The target was a type II toxin-antitoxin system RelE/ParE family toxin.

Target sequence: MAQVRLSARAFADLERIFEFIADRDPARALQTVQRIREAVMILERHPLIGRPVEEGRRELVMAHGRGTYVALYRWFPAEEGVLVLAVRHGCEAGHED

Starting nanobody binder, numbered sequentially along the chain: EVQLVESGGGLVQAGGSLRLSCAASGFTFSDYRMYWYRQAPGKQRVVVASIRGDGSSGYSNSVKGRFTISRDNAKNTVYLQMNSLKPEDTAVYYCARLELESLFVEAHWGQGTQVTVSS

Structure prediction before any mutation:
Amino acid sequence: MAQVRLSARAFADLERIFEFIADRDPARALQTVQRIREAVMILERHPLIGRPVEEGRRELVMAHGRGTYVALYRWFPAEEGVLVLAVRHGCEAGHED
Amino acid sequence: EVQLVESGGGLVQAGGSLRLSCAASGFTFSDYRMYWYRQAPGKQRVVVASIRGDGSSGYSNSVKGRFTISRDNAKNTVYLQMNSLKPEDTAVYYCARLELESLFVEAHWGQGTQVTVSS
């Protein structure tokens, strides 16, 4: 299985998302972090599941219907590692393909 | 060492009110978001309210409009004013400091204070 790590930017993104939701609804904030964790851990077994994007990176789209989050990551097959580069809410940079 | 000590729990009739307090020590209190959780018999511990160091507060849907979280940074104390209490509010109430560590939430808990709401 691949080891999944977060970059400093991805961790800062998670903190920003958590704090934004927690200012209104702390239960939802905790649930959101748990859902992101669960989705990101899928990459341990399926590092290629995300759609390819530029420069060898991939995007994992997480959860639909009540909101989406997108993890930008890179797979390193020689090291059996995944580096999560950024996390965003589906509304932060646009919502369309 | 982080220490959180809750007080103010007790037995109250439905429709009544209680005010919980949590005395904090061992950290720079004003820098941290503080939480109230509760755990009903046979249930998981769930969050009911949070408050930032600047006083910005949030609530779970089950307590909105009935509970008010507040803090006094000079006294290192966080409060939960509970009004219009219902039997389903019966639980052990915990004060907490939570922090995000990578993909995990780490928690520092108090010992809890029992709240019992009779019908």
């Amino acid at each position: 299985m691949a080891q999944v790590r977060l970059s400093a930017r991805a961790f800062a993104d998670l903190e920003r998302i958590f704090e934004f939701i927690a200012d209104r609804d702390p239960a939802r904030a905790l649930q959101t972090v748990q859902r992101i964790r669960e989705a990101v851990m899928i990459l341990e077994r399926h590092p290629l599941i995300g759609r390819p994007v530029e420069e060898g990176r991939r995007e994992l789209v997480m959860a639909h219907g009540r909101g989406t989050y997108v993890a930008l990551y890179r797979w390193f097959p020689a090291e059996e590692g995944v580096l999560v580069l950024a996390v965003r809410h589906g509304c932060e940079a646009g919502h369309e393909d | 060492e982080v220490q959180l000590v809750e007080s103010g729990g007790g037995l109250v009739q439905a429709g009544g009110s209680l005010r919980l307090s949590c005395a904090a020590s061992g950290f720079t209190f004003s820098d941290y978001r503080m939480y109230w959780y509760r755990q009903a018999p046979g249930k998981q511990r769930v969050v009911v309210a949070s408050i930032r160091g600047d006083g910005s507060s949030g609530y779970s849907n089950s307590v909105k409009g009935r509970f008010t979280i507040s803090r006094d940074n000079a006294k290192n104390t966080v409060y939960l004013q509970m009004n219009s209490l219902k039997p389903e509010d019966t639980a052990v109430y915990y004060c907490a400091r939570l922090e995000l560590e990578s993909l995990f939430v780490e928690a520092h808990w108090g010992q809890g204070t029992q709240v019992t709401v009779s019908s």

All structures and binding outcomes below were predicted by a model, and none was measured in an assay.

## Step 1: Position 102

The first mutation put glycine in place of the binder's Ser102, a CDR3 residue that grazed target Leu6, Phe11 and Leu14. Relative to the starting design, it strengthened the predicted association and gave the new baseline, the best design so far. Glycine made similarly faint contacts, while binder Leu100 shifted from target Phe11 to Phe18. A more flexible loop may have seated that leucine better.

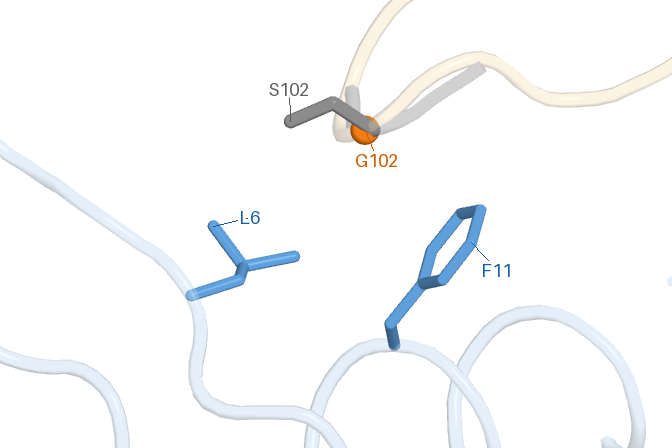
Glycine (orange) in place of Ser102 (gray), with target Leu6 and Phe11 (blue). Only one of the repeated predictions is pictured each time, with dashes for its possible hydrogen bonds; the text counts only contacts that most of the models share.

## Step 2: Position 58

Aspartate was tried in place of Gly58, a CDR2 residue lying lightly against the target from Ala22 to Pro26. The modelled variant was seemingly a far weaker binder and was dropped. No reliable pose emerged, perhaps because a side chain had no room there.

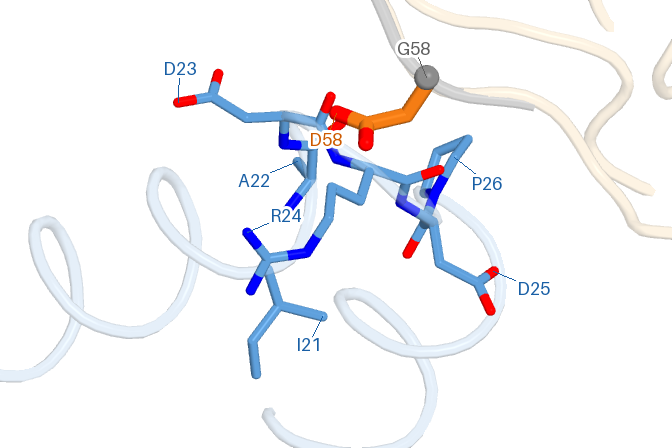
Aspartate in place of Gly58, overlaid on the baseline pose beside target Ile21 to Pro26.

## Step 3: Position 33

Tyrosine went in place of Arg33 in CDR1. The arginine had formed salt bridges with target Glu19 and Asp23, hydrogen-bonded to the backbone of Glu19 and Ala22, and rested against Ala22. The predicted consequence for complex formation was a large loss, so arginine stayed. The variant could not be placed confidently, probably because a neutral ring could not sustain that charged network.

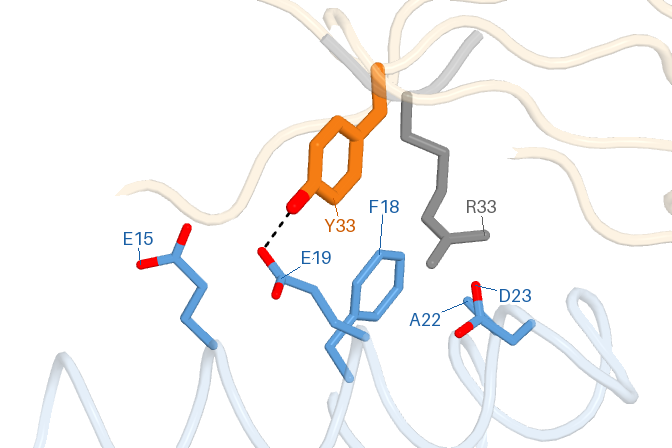
Tyrosine in place of Arg33, with target Glu19, Ala22 and Asp23.

## Step 4: Positions 33 and 52

This step combined glutamine in place of Arg33 with lysine in place of Arg52 in CDR2; both arginines had paired with target Asp23. In this variant, the predicted interaction was greatly weakened, and the baseline stood. The pose was uncertain. Disrupted salt bridges were a likely cause, though neither mutation was isolated.

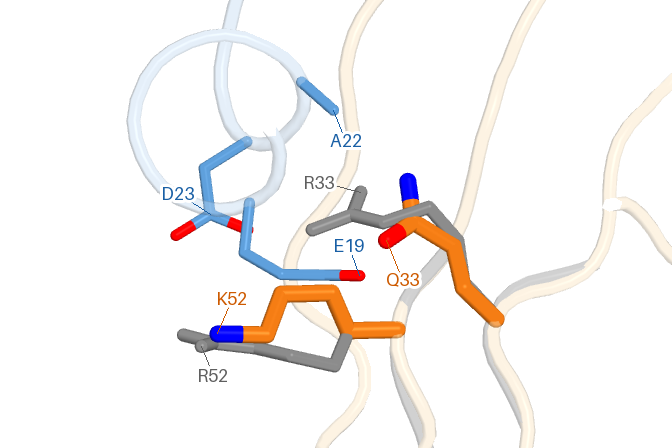
Glutamine and lysine in place of Arg33 and Arg52, overlaid on the baseline pose beside target Glu19, Ala22 and Asp23.

## Step 5: Positions 33 and 50

Phenylalanine in place of the salt-bridging Arg33 came with tyrosine in place of Ser50. That CDR2 serine had hydrogen-bonded to the backbone of target Ala22 and touched Pro26. For predicted binding, the pair was very harmful and was discarded. No dependable pose was found; lost charge, added bulk or both could have been responsible.

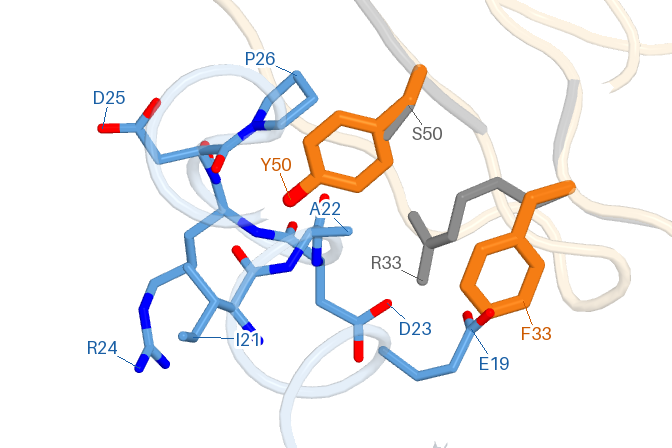
Phenylalanine and tyrosine in place of Arg33 and Ser50, overlaid on the baseline pose beside target Glu19, Ala22, Asp23 and Pro26.

## Step 6: Position 35

Leucine was put in place of Tyr35, a CDR1 residue that lay against target Phe18. Relative to the baseline, it weakened the computed association and was not kept. Leucine made no lasting target contact, suggesting it lacked the ring's reach. Binder Arg33 and Tyr37 gained packing, but Arg33 lost its hydrogen bond to target Ala22, and binder Leu100 left target Phe18 and Val33.

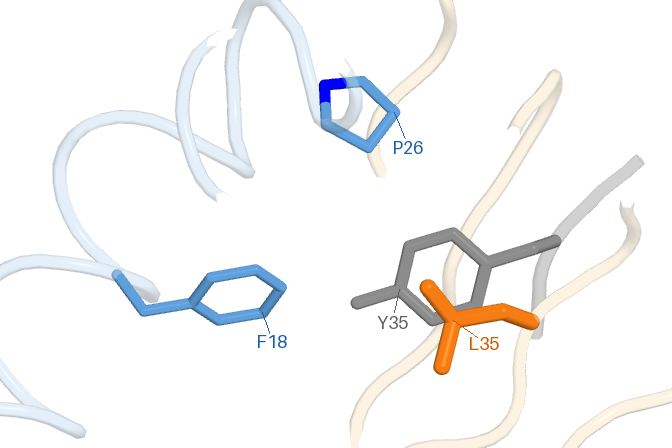
Leucine in place of Tyr35, with target Phe18 and Pro26.

## Step 7: Positions 101 and 102

CDR3 received alanine in place of Glu101 and serine in place of Gly102. Both old residues had brushed target Phe11, and the glycine also Leu6 and Leu14. Modelled in complex, the variant appeared to bind more weakly and was set aside. The light contacts persisted, and binder Leu100 regained target Phe11. Reversing step 1 might account for the decline, leaving alanine's effect unknown.

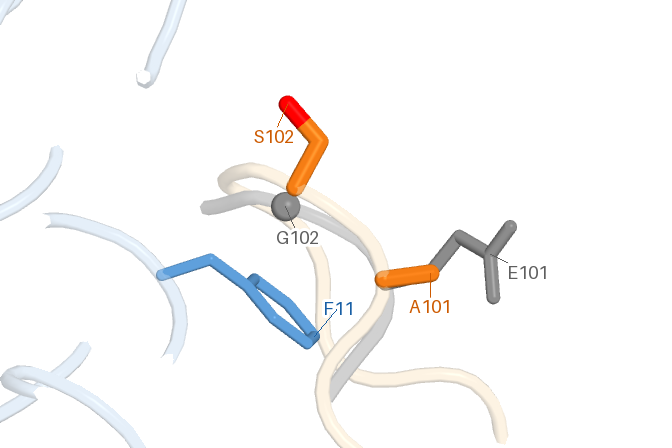
Alanine and serine in place of Glu101 and Gly102, with target Phe11.

## Step 8: Position 101

Next came lysine in place of Glu101, which only skimmed target Phe11. The computed result was a gain in complex formation, and the variant became the baseline. Lysine held no steady target contact, although binder Tyr35 now packed against target Pro26. The charge reversal may have suited a target face bearing Glu15, Glu19 and Asp23.

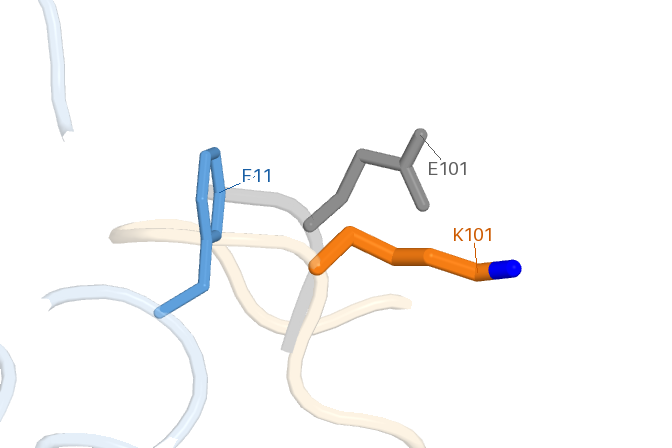
Lysine in place of Glu101, with target Phe11.

## Step 9: Position 58

Glutamate went in place of Gly58, alongside target Ala22 to Pro26. The modelled interaction was severely weakened, so glycine remained. As with aspartate, no convincing pose emerged, consistent with crowding where the target helix turned into a loop.

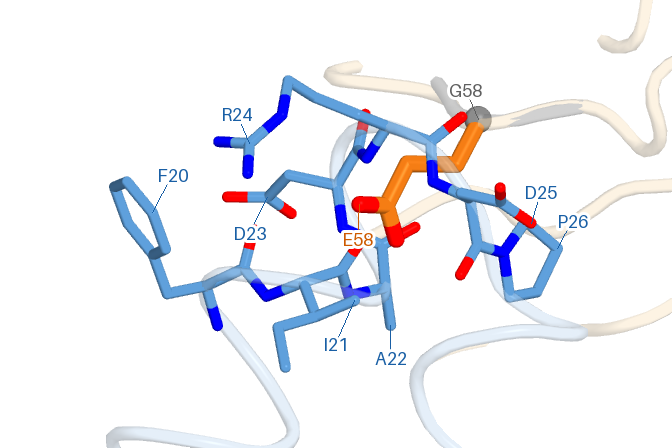
Glutamate in place of Gly58, overlaid on the baseline pose beside target Phe20 to Pro26.

## Step 10: Position 104

Tryptophan was tried in place of Phe104, a CDR3 residue resting on target Arg37. For predicted binding, the mutation was essentially inconsequential and was not adopted. Tryptophan met the same arginine, its larger ring apparently adding little.

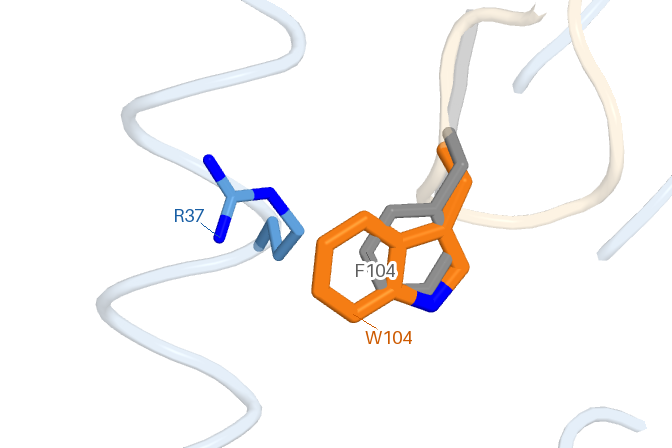
Tryptophan in place of Phe104, with target Arg37.

## Step 11: Position 33

Lysine was put in place of Arg33, the partner of target Glu19, Ala22 and Asp23. Relative to the baseline, it greatly weakened the predicted association and was rejected. The complex had no trustworthy pose. Positive charge alone seemed insufficient, since arginine's flat guanidinium group can span more hydrogen-bond partners than lysine's amine.

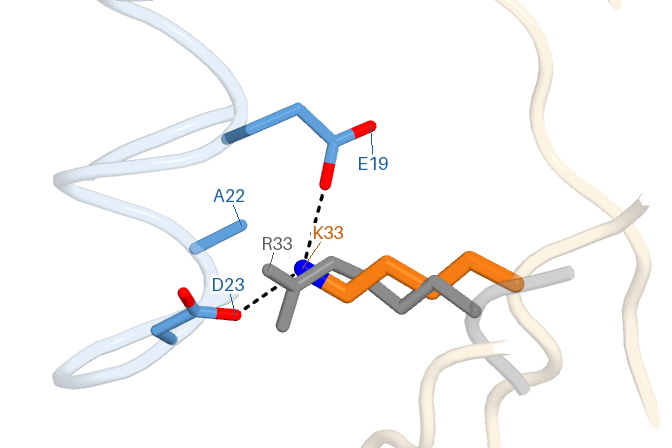
Lysine in place of Arg33, with target Glu19, Ala22 and Asp23.

## Step 12: Position 103

Isoleucine went in place of Leu103 in CDR3, which packed against target Leu6, Arg37 and Val40 and made a backbone hydrogen bond to Arg37. The modelled variant was seemingly a much weaker binder, and the baseline held. Isoleucine kept the packing partners but not the hydrogen bond. Branching close to the backbone may have fitted this site poorly.

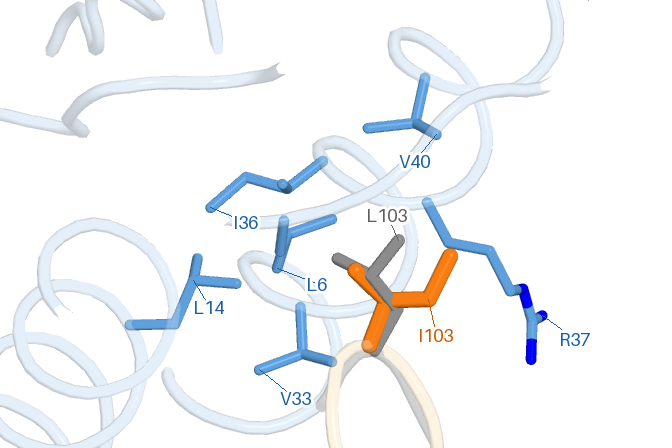
Isoleucine in place of Leu103, with target Leu6, Arg37 and Val40.

## Step 13: Positions 56 and 103

Valine in place of Ser56 accompanied phenylalanine in place of Leu103. The CDR2 serine had grazed target Asp23, while the leucine sat against target Leu6, Arg37 and Val40. The predicted consequence was a gain in complex formation, and both mutations entered the baseline.

Phe103 kept leucine's packing partners and added target Leu14 and Ile36, while binder Val56 and Arg52 packed against target Asp23. Target Arg37 lost both the backbone hydrogen bond and its contact with binder Phe104. Fuller packing probably outweighed these losses, but neither mutation could be credited alone.

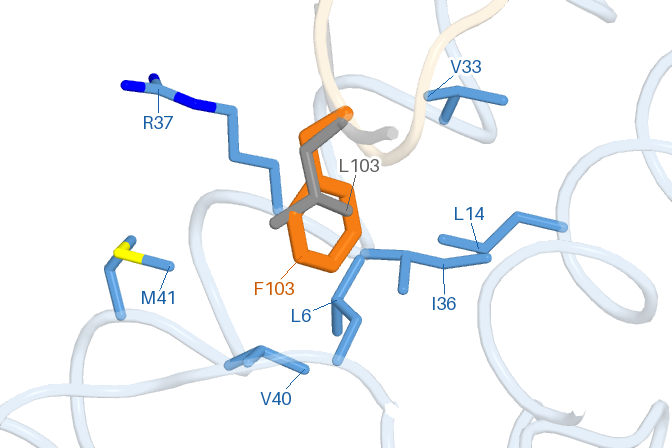
Phenylalanine in place of Leu103, with target Leu6, Leu14, Ile36, Arg37 and Val40.

## Step 14: Position 100

Lysine was tried in place of Leu100, a CDR3 residue nestled against target Leu14, Phe18 and Val33. In this variant, the computed interaction was sharply weakened, so leucine stayed. Lysine formed a salt bridge with target Glu19 but kept only Phe18 of the old partners, and binder Arg52 lost its packing against target Asp23. The ion pair apparently could not repay the lost hydrophobic contact.

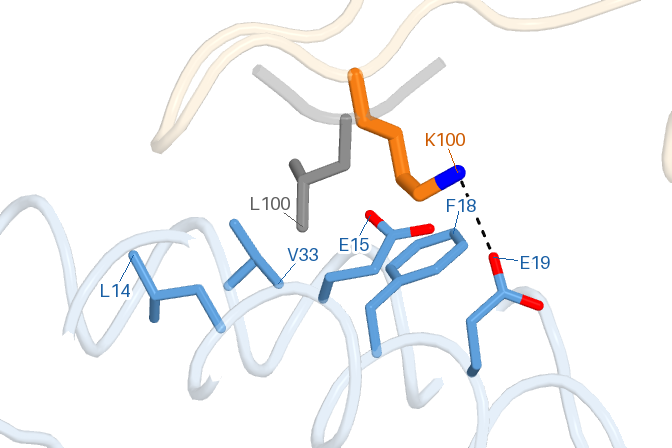
Lysine in place of Leu100, with target Leu14, Phe18, Glu19 and Val33.

## Step 15: Position 33

Glycine went in place of Arg33, which bridged target Glu19 and Asp23. For predicted binding, this was very harmful, and the baseline was retained. The binder could not be positioned reliably, presumably because the side chain anchoring that polar network was gone.

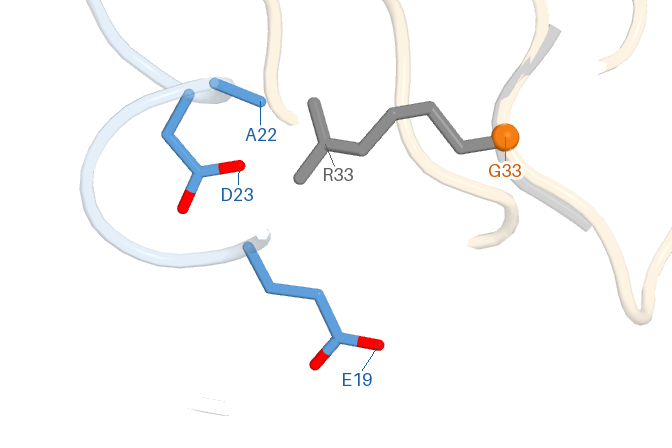
Glycine in place of Arg33, with target Glu19, Ala22 and Asp23.

## Step 16: Position 102

Serine alone was put in place of Gly102, which lightly touched target Leu6, Phe11, Leu14 and Val33. Relative to the baseline, it weakened the modelled association and was dropped. Serine grazed all but Val33, and binder Phe104 regained target Arg37. Binder Leu100 traded target Phe18 and Val33 for Phe11 and Glu15, supporting the inference that glycine helped position this leucine.

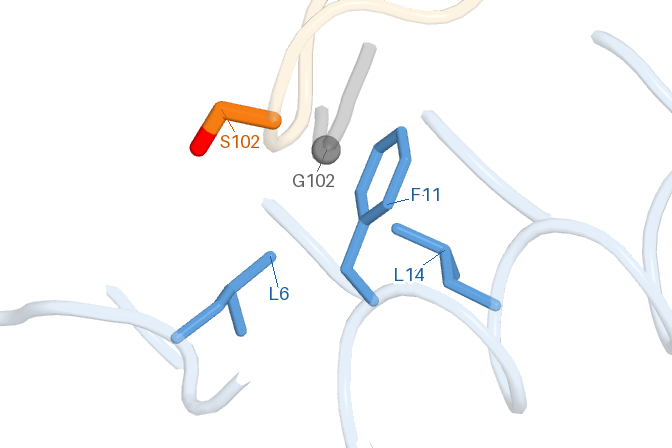
Serine in place of Gly102, with target Leu6, Phe11 and Leu14.

## Step 17: Position 35

Arginine was tried in place of Tyr35, whose ring met target Phe18 and Pro26. Modelled with the target, the variant seemed a far weaker binder and was not kept. The pose shifted, with Arg35 touching target Ala22 and forming salt bridges to Glu19 and Asp23. Binder Tyr37 and Val47 gained contacts, but Arg33 lost its hydrogen bonds to the target backbone and its packing on Ala22. The two arginines may have competed for one site.

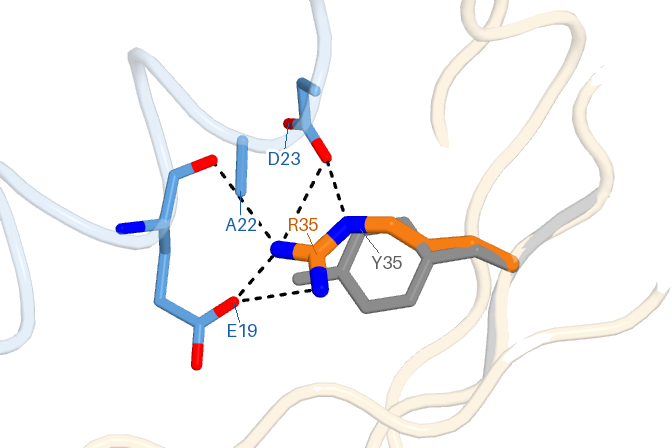
Arginine in place of Tyr35, with the baseline overlaid on the new pose beside target Glu19, Ala22 and Asp23.

## Step 18: Position 58

Tryptophan went in place of Gly58, which skirted target Ala22 to Pro26. The computed effect on complex formation was a large loss, leaving the baseline unchanged. Tryptophan packed against target Arg24 and Pro26 and hydrogen-bonded to the Arg24 backbone. Although CDR3 gained contacts, binder Tyr35 left target Phe18, and framework Val47 left target Ala27 and Leu30. A side chain here probably wedged the surfaces apart.

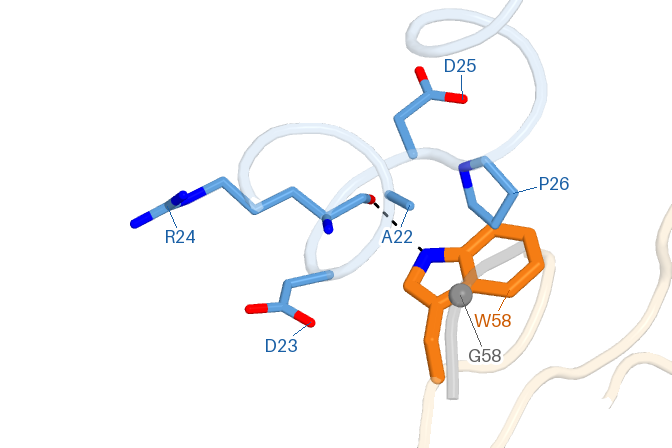
Tryptophan in place of Gly58, with target Ala22 to Pro26.

## Step 19: Position 59

Proline was put in place of Tyr59 in CDR2, whose backbone hydrogen-bonded to that of target Arg24. In this variant, the predicted interaction was greatly weakened, and tyrosine stayed. Proline merely brushed Arg24. Its lack of an amide hydrogen, or its rigid ring, likely prevented the backbone pairing.

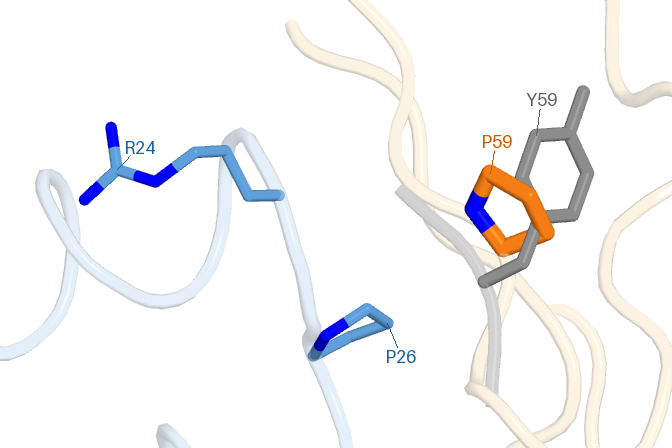
Proline in place of Tyr59, with target Arg24 and Pro26.

## The final design

The best design came from step 13 and was predicted to bind far better than the start. It carried Val56, Lys101, Gly102 and Phe103.

Final sequence: EVQLVESGGGLVQAGGSLRLSCAASGFTFSDYRMYWYRQAPGKQRVVVASIRGDGVSGYSNSVKGRFTISRDNAKNTVYLQMNSLKPEDTAVYYCARLELKGFFVEAHWGQGTQVTVSS

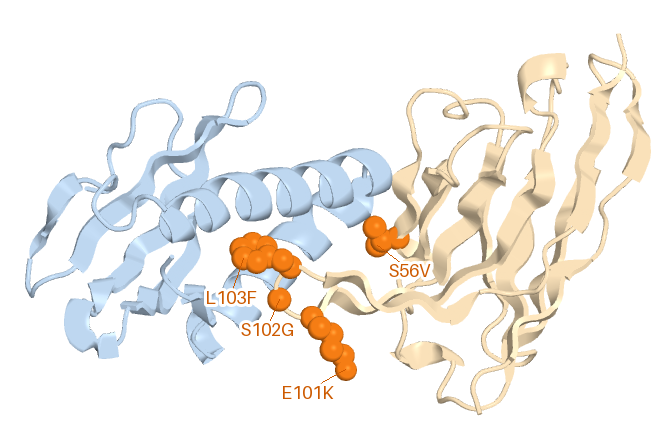
The final complex, with the target pale blue, the binder pale orange and side chains that differ from the start as orange spheres.

The predictions favored a binder that engaged two regions of the target. At the acidic patch of target Glu19 and Asp23, they favored arginine at binder position 33, where even lysine fared badly, supported by Arg52. Nearby, the preferred binder had tyrosine at 35 against target Phe18 and Pro26, glycine at 58 for close approach, and a backbone at 59 able to pair with target Arg24. Binder Val47 and Ser50 also made contacts here, but neither was varied alone.

On the largely hydrophobic surface around target Leu6, Leu14, Phe18, Val33 and Val40, the predictions favored leucine at binder position 100, glycine at 102 and phenylalanine at 103, the last tested only with valine at 56. Lysine was preferred to glutamate at 101, while a larger ring at 104 made little difference. The models argued against replacing Arg33 or Tyr35, adding a side chain at 58, and introducing proline at 59, lysine at 100 or isoleucine at 103.